# Side-chain recognition in a minibinder designed against RadC

The target was the DNA repair protein RadC from Bacillota.

Target sequence: MNSKKVSSPEDANQIVQTVLDLNNEAVEKFGILTLDSRNVVAGIHVLAIGTLNAELIHPREVFKAAILNNAASIVLFHNHPSGDPTPSEEDIEITQRIVEAGHLMMIEVLDHIITGDGKYCSMAEQGLLNRGQSEPEK

Starting binder sequence: LAEEFMELARVLARGEPVDFDGEELVFYYEDEDESPEERYMESALRLLDMYAEDPEDFMRRLRRWRR

The two are predicted to dock like this:
């Protein structure tokens, strides 16, 4: 595990796919990778099972796990049993809420990886983590 | 604001009441085995619960809370 450095969304996806085999899951699972200050994976934690929404996924549970595992940063992940890794509106909303909570907790959320049928979507690459920070005029 | 958030968590972790935008806020800890760092973590997590309930209102109130 100490050799699992995350330098790209593909690195994060491969770690999640290798450890949890999410492509064959019949239900949605949500969790985090906890990373140290060198972006090496410290742990992998499944936090919720079931369809994601703002009421199922609470920032408290995310950051409790992050703190208990001494994370400097985290990567969120979950799978779509349908095989389509495209983020839903609920996925976007909860992700942005967790990113904002991370700013308060001083634990950066680096990405949210959504898997489906061997594919993945990086919400960071889609510009979906920081929609509220698209106004850099200040 | 992260600095204000973490300072608010530190004050609440000590069991001190806080005037949070006109509302008195105080947290109690049931587990006497908790270290000061564990209480700090729990206070920060409880503040995140308040944030999650109404993010815009919480951020507005946090911005007003004294430094």

All structures here were predicted, and each effect on binding is a computational judgement of the modelled interface, not a measurement.

## Round 1: Y29F/L45F

The binder's Y29 lay in a loop with no steady target contact, while L45, in helix 2, packed against the target's R60, F63 and K64. The variant was a better predicted binder and became the current lead. F45 kept R60 and K64 but exchanged F63 for I67, and the binder's D49 stopped packing on R60. F29 stayed off the target. The larger ring may have suited this patch, but neither edit was tested alone.

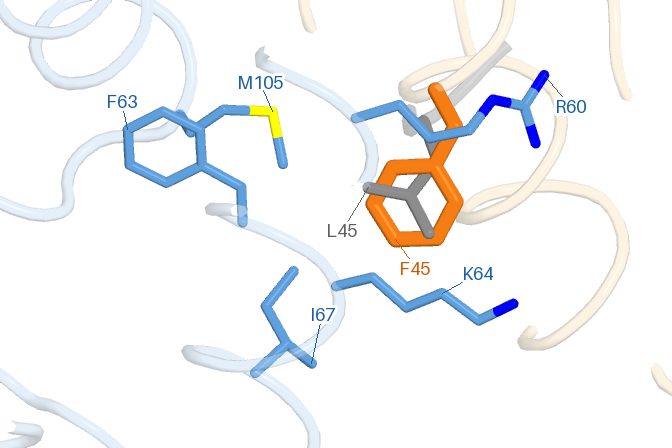
L45F near the target's R60, F63, K64, I67 and M105, with the old side chain gray, the new one orange and target residues blue. The close-ups each come from a single predicted structure, whose polar contacts are dashed; a bond that most other predictions lack is treated as absent in the text.

## Round 2: F45Y/Y51L

F45 lay against the target's R60, K64 and I67. Y51, also in helix 2, packed on the target's R97 and E100 and hydrogen-bonded to E100 and the R97 backbone. Predicted binding was reduced, and the edits were dropped. Y45 kept the same partners, whereas L51 only packed on E100 and A101; the binder's L62 gained the target's L104. Leucine has no hydroxyl, so the lost hydrogen bonds are the likeliest explanation.

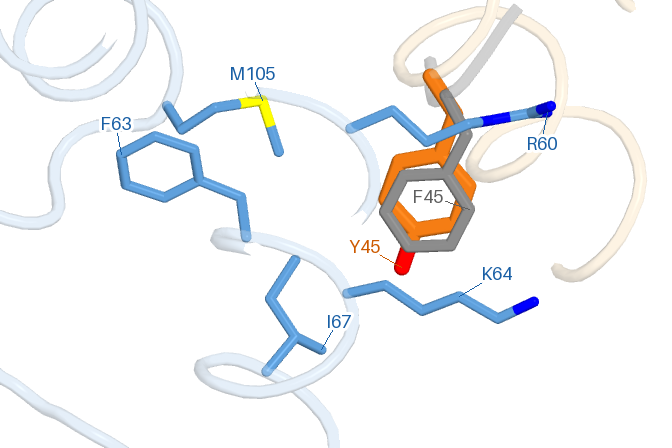
F45Y with the target's R60, F63, K64, I67 and M105.

## Round 3: Y40F/A44Q

Both edits fell in helix 2, where Y40 had no steady target contact and A44 packed on the target's M105. The variant ranked higher and took over as the current lead. F40 remained off the target, Q44 still packed on M105, and the binder's M6 now joined it there. Fuller coverage of this nonpolar methionine may have helped, though the two edits cannot be separated.

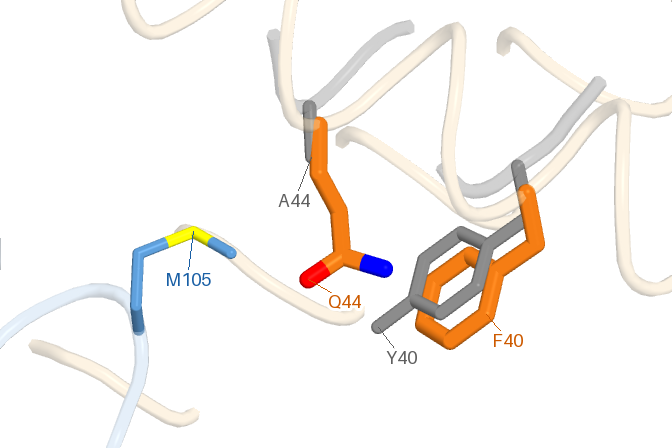
A44Q and Y40F with the target's M105.

## Round 4: E56L/L62E

In helix 3, E56 made no steady target contact and L62 only grazed the target's L104. This pair gave a much poorer predicted binder that could not be placed confidently on the target. Such sparse contacts explain little, although a charge at position 62 may have disturbed the binder's own helix packing.

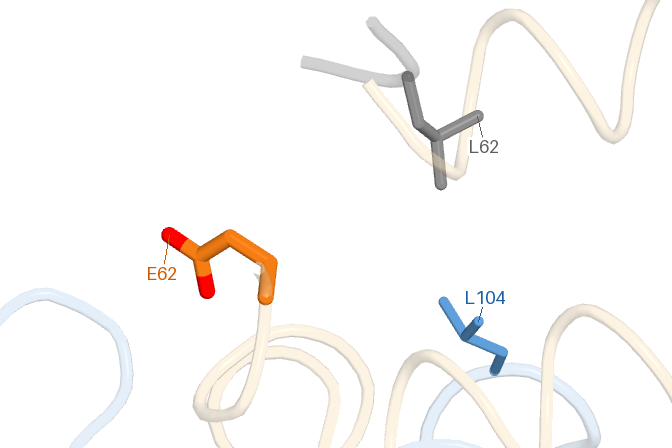
L62E overlaid on the current lead's pose, beside the target's L104.

## Round 5: R46Y/M59R

The binder's R46, in helix 2, brushed the target's R60, and its M59, in helix 3, packed on the target's E100 and L104. The variant ranked far lower. Y46 made no steady contact, and R59 formed a salt bridge with E100 but left L104, which the binder's L1 and Y51 picked up. The binder's E42 lost its salt bridge to R60, and L48 lost the target's P59. The new ion pair apparently could not offset these losses.

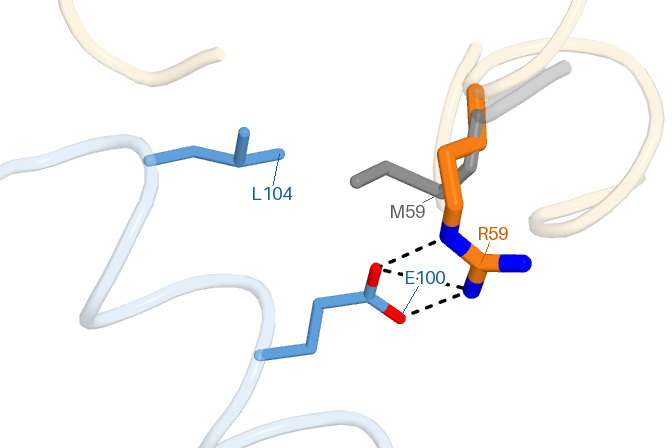
M59R with the target's E100 and L104.

## Round 6: V11K/F45L

V11, in helix 1, had no steady target contact. F45, packed on the target's R60, K64 and I67, was returned to leucine. Predicted binding improved, and both edits were carried forward. L45 retained R60 and K64, the binder's M41 gained the target's L68, and K11 stayed off the target. Lysine may favor the helix or the binder's surface, but the contacts do not settle the cause. Since opposite edits at position 45 each accompanied a gain, neither side chain was shown to be superior.

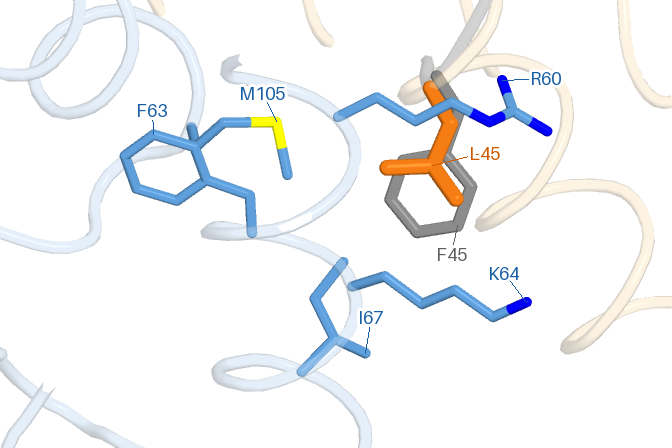
F45L with the target's R60, F63, K64, I67 and M105.

## Round 7: E42K/R63H

The binder's E42, in helix 2, formed a salt bridge with the target's R60; its R63, in helix 3, had no steady target contact. Predicted binding was sharply reduced. Neither new residue engaged the target, and L48 lost the target's P59. The charge reversal probably did the harm, removing an ion pair and placing a positive side chain near an arginine.

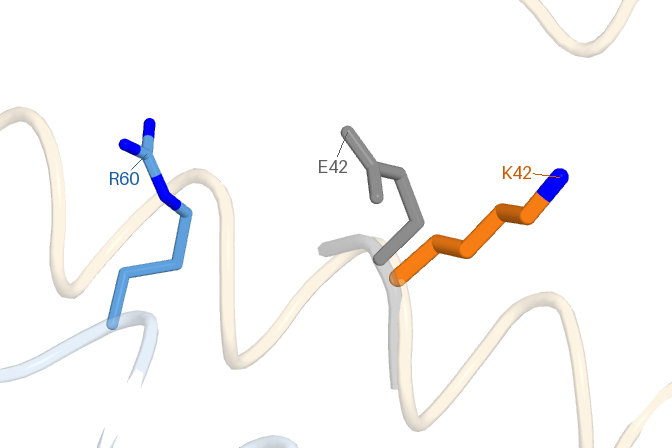
E42K with the target's R60.

## Round 8: L1S/M6L

The binder's N-terminal L1 lightly touched the target's L104, and M6, in helix 1, packed on the target's M105 and M106. The result was a far poorer predicted binder. S1 made no steady contact, and L6 kept only M106. The binder's L45 gained F63 and Y51 gained L104, but Y51 lost both its packing and its hydrogen bond with R97, and M59 lost E100. Shortening the two side chains may have let the binder shift.

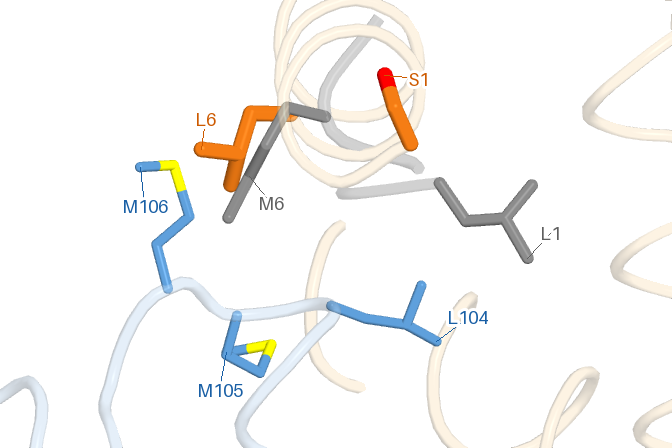
M6L and L1S with the target's L104, M105 and M106.

## Round 9: M41F/D49Y

In helix 2, M41 packed on the target's I67 and L68, while D49 lay against the target's R60 and formed a salt bridge with it. The variant ranked much lower, and its position on the target was uncertain. Tyrosine cannot replace aspartate's charge, and a rigid ring may fit poorly where flexible methionine sat. Either could account for the drop.

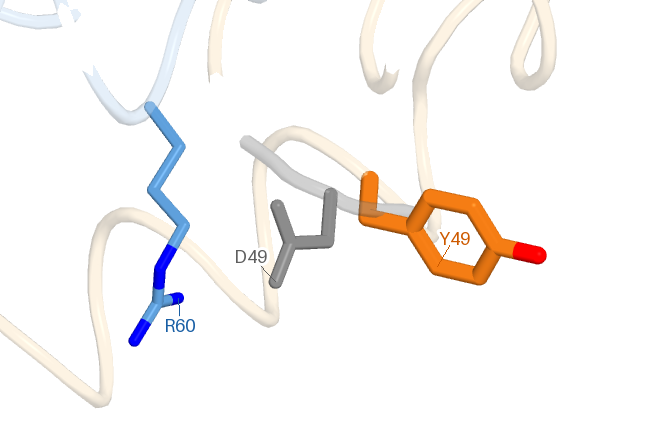
D49Y overlaid on the current lead's pose, beside the target's R60.

## Round 10: L45D/Y51V

L45 packed on the target's R60 and K64, and Y51 supplied packing and hydrogen bonds at the target's R97 and E100. Predicted binding was greatly reduced, with no reliable binding mode. Aspartate might seem to complement two basic residues, but leucine had probably been covering their nonpolar stems. Valine also lacks tyrosine's reach and hydroxyl, so both sites may have suffered.

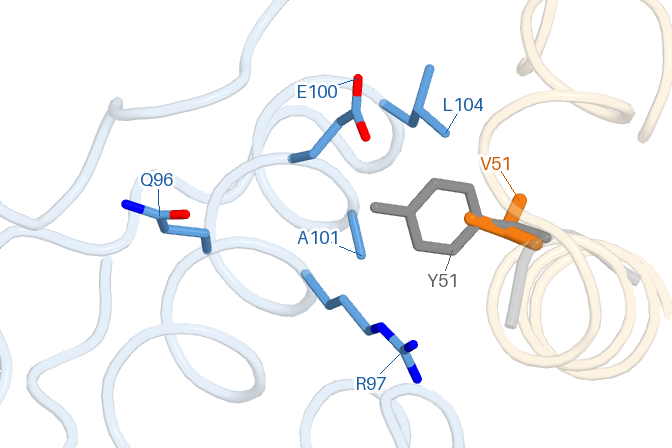
Y51V overlaid on the current lead's pose, with the target's Q96, R97, E100, A101 and L104.

## Round 11: L1K/R46A

These binder positions were peripheral, L1 skimming the target's L104 and R46 its R60. The variant ranked lower than the current lead. K1 and A46 kept those faint contacts, and the binder's L45 gained a backbone hydrogen bond to R60. The contacts offer no clear reason for the decline.

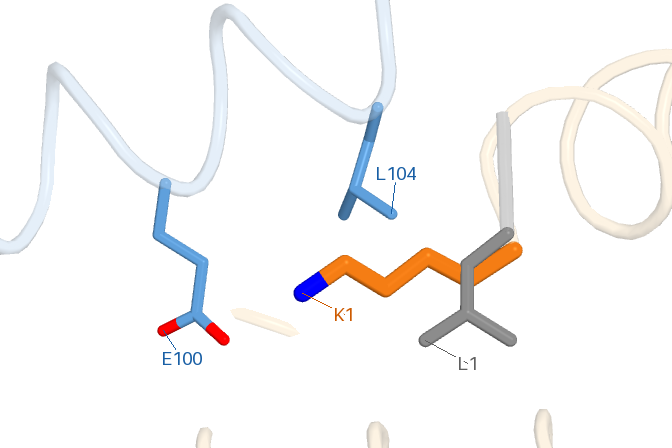
L1K with the target's E100 and L104.

## Round 12: L45R/L48E

L45 rested on the target's R60 and K64, and L48, one helical turn along, packed among the target's P59, F63, A101 and M105. The variant was a much poorer predicted binder, without a dependable pose. Glutamate would bring a charge into a nonpolar pocket, and arginine would face two positive residues. Both are plausible penalties.

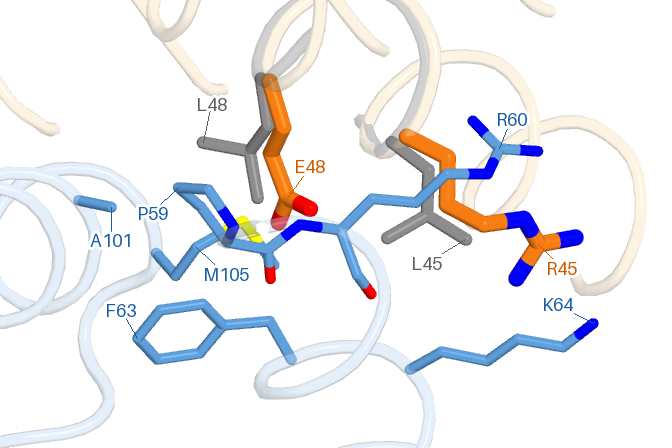
L48E and L45R overlaid on the current lead's pose, with the target's P59, R60, F63, K64, A101 and M105.

## Round 13: A2L/E42I

A2, in helix 1, packed on the target's L104 and M106, and E42 was paired with the target's R60. The design ranked far lower, and no convincing complex emerged. Isoleucine cannot make the salt bridge, and leucine may have crowded a space that suited alanine.

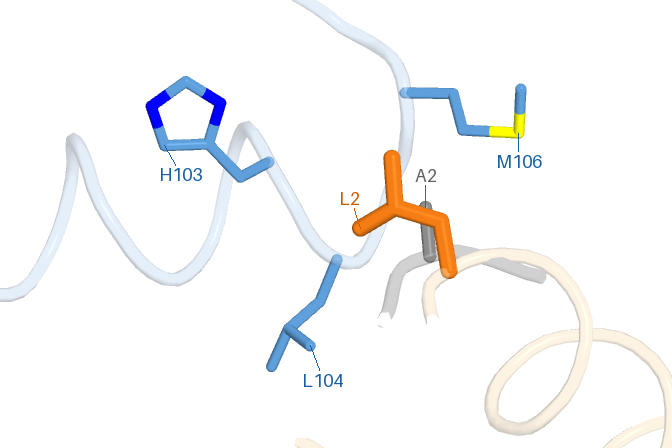
A2L with the target's H103, L104 and M106.

## Round 14: M6L/Q44L

M6 packed on the target's M105 and M106, and Q44 on M105. Predicted binding was reduced. L44 still packed on M105, but L6 made only glancing contact with L104 and M106. As in round 8, leucine at position 6 missed M105, suggesting that methionine's longer, unbranched chain mattered.

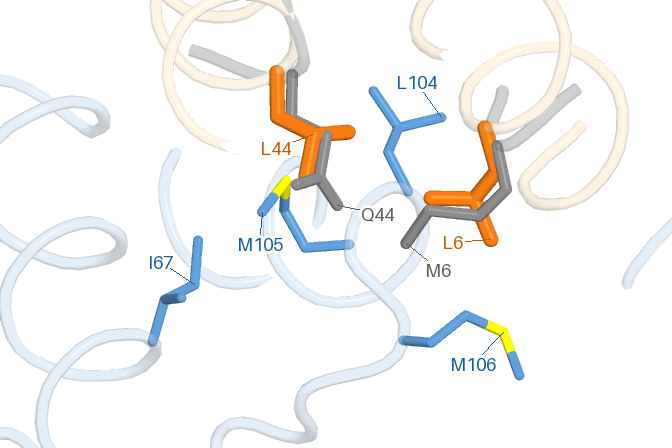
M6L and Q44L with the target's I67, L104, M105 and M106.

## Round 15: L45V/L48M

Both edits preserved nonpolar character, at L45 against the target's R60 and K64 and at L48 against its P59, F63, A101 and M105. The variant ranked much lower and had no well-defined placement. Shape probably mattered as well as hydrophobicity: valine is shorter and less favorable in a helix, and methionine fills a pocket differently from leucine.

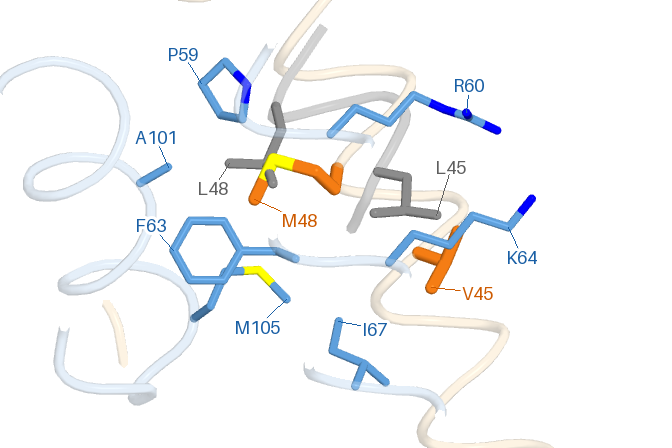
L48M and L45V with the target's P59, R60, F63, K64, I67, A101 and M105.

## Round 16: A2L/M6Q

In helix 1, A2 contacted the target's L104 and M106, and M6 its M105 and M106. Predicted binding was strongly reduced. L2 kept alanine's partners, while Q6 packed on M106 and hydrogen-bonded to the L104 backbone but lost M105. The binder's M59 also lost E100. The hydrogen bond seemingly did not repay the lost packing, though added bulk at position 2 may have contributed.

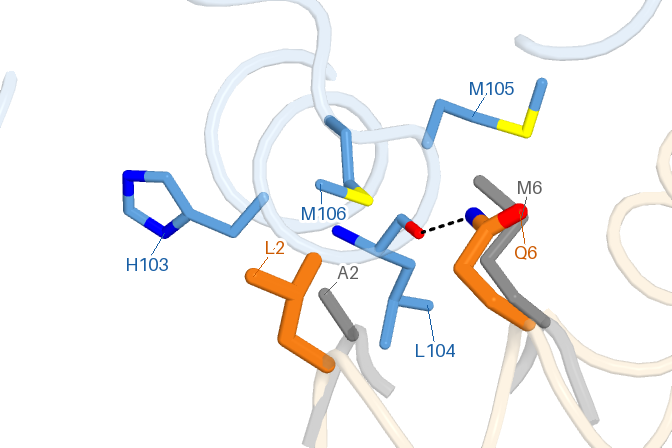
A2L and M6Q with the target's H103, L104, M105 and M106.

## Round 17: F5L/E42A

F5, in helix 1, packed on the target's L104 and M105, and E42 made its salt bridge with the target's R60. The variant was a far poorer predicted binder whose docking remained unresolved. It gave up both aromatic surface and a charge partner for R60, and either loss could have been responsible.

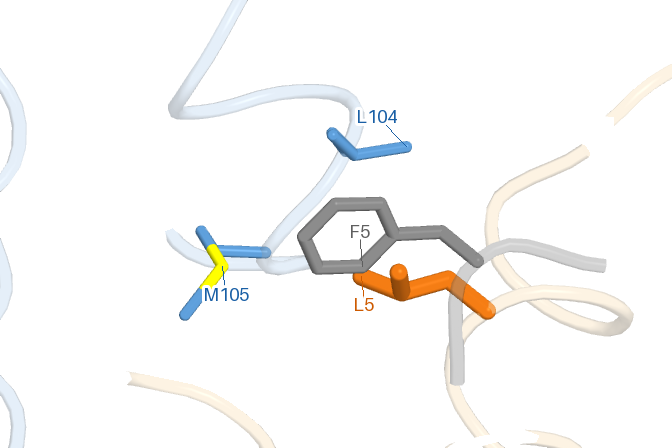
F5L with the target's L104 and M105.

## The final design

The round 6 design was the best overall, carrying V11K/Y29F/Y40F/A44Q relative to the start. It was a far better predicted binder than the starting design, with a confidently modelled interface. Of its changed residues, only Q44 contacted the target steadily.

Final binder sequence: LAEEFMELARKLARGEPVDFDGEELVFYFEDEDESPEERFMESQLRLLDMYAEDPEDFMRRLRRWRR

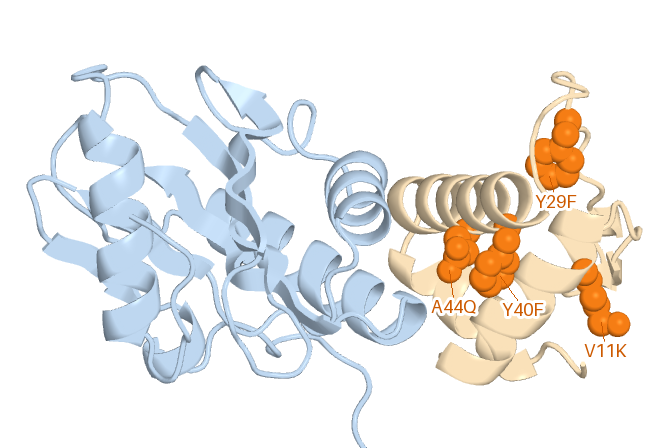
The whole final complex, with the target pale blue, the binder pale orange and side chains that differ from the start as orange spheres.

## What the target wants from a binder

Because the edits came in pairs, preferences at single positions remain inferences.

The predictions favor nonpolar coverage of the target's L104, M105 and M106, supplied by a small A2, an aromatic F5 and a long, flexible M6, with help from Q44 and M59. Along binder helix 2, they favor L48 in the pocket of P59, F63, A101 and M105, M41 against I67 and L68, and leucine or phenylalanine at position 45 against R60 and K64.

Around this packing, they favor acidic binder residues at 42 and 49 for the target's R60, and tyrosine at 51 to pack and hydrogen-bond at R97 and E100.

The predictions argue against removing those acids, putting charges at binder positions 45, 48 or 62, enlarging A2, or shrinking F5, M6 or Y51. They also caution against trading established nonpolar packing for a single new salt bridge or hydrogen bond.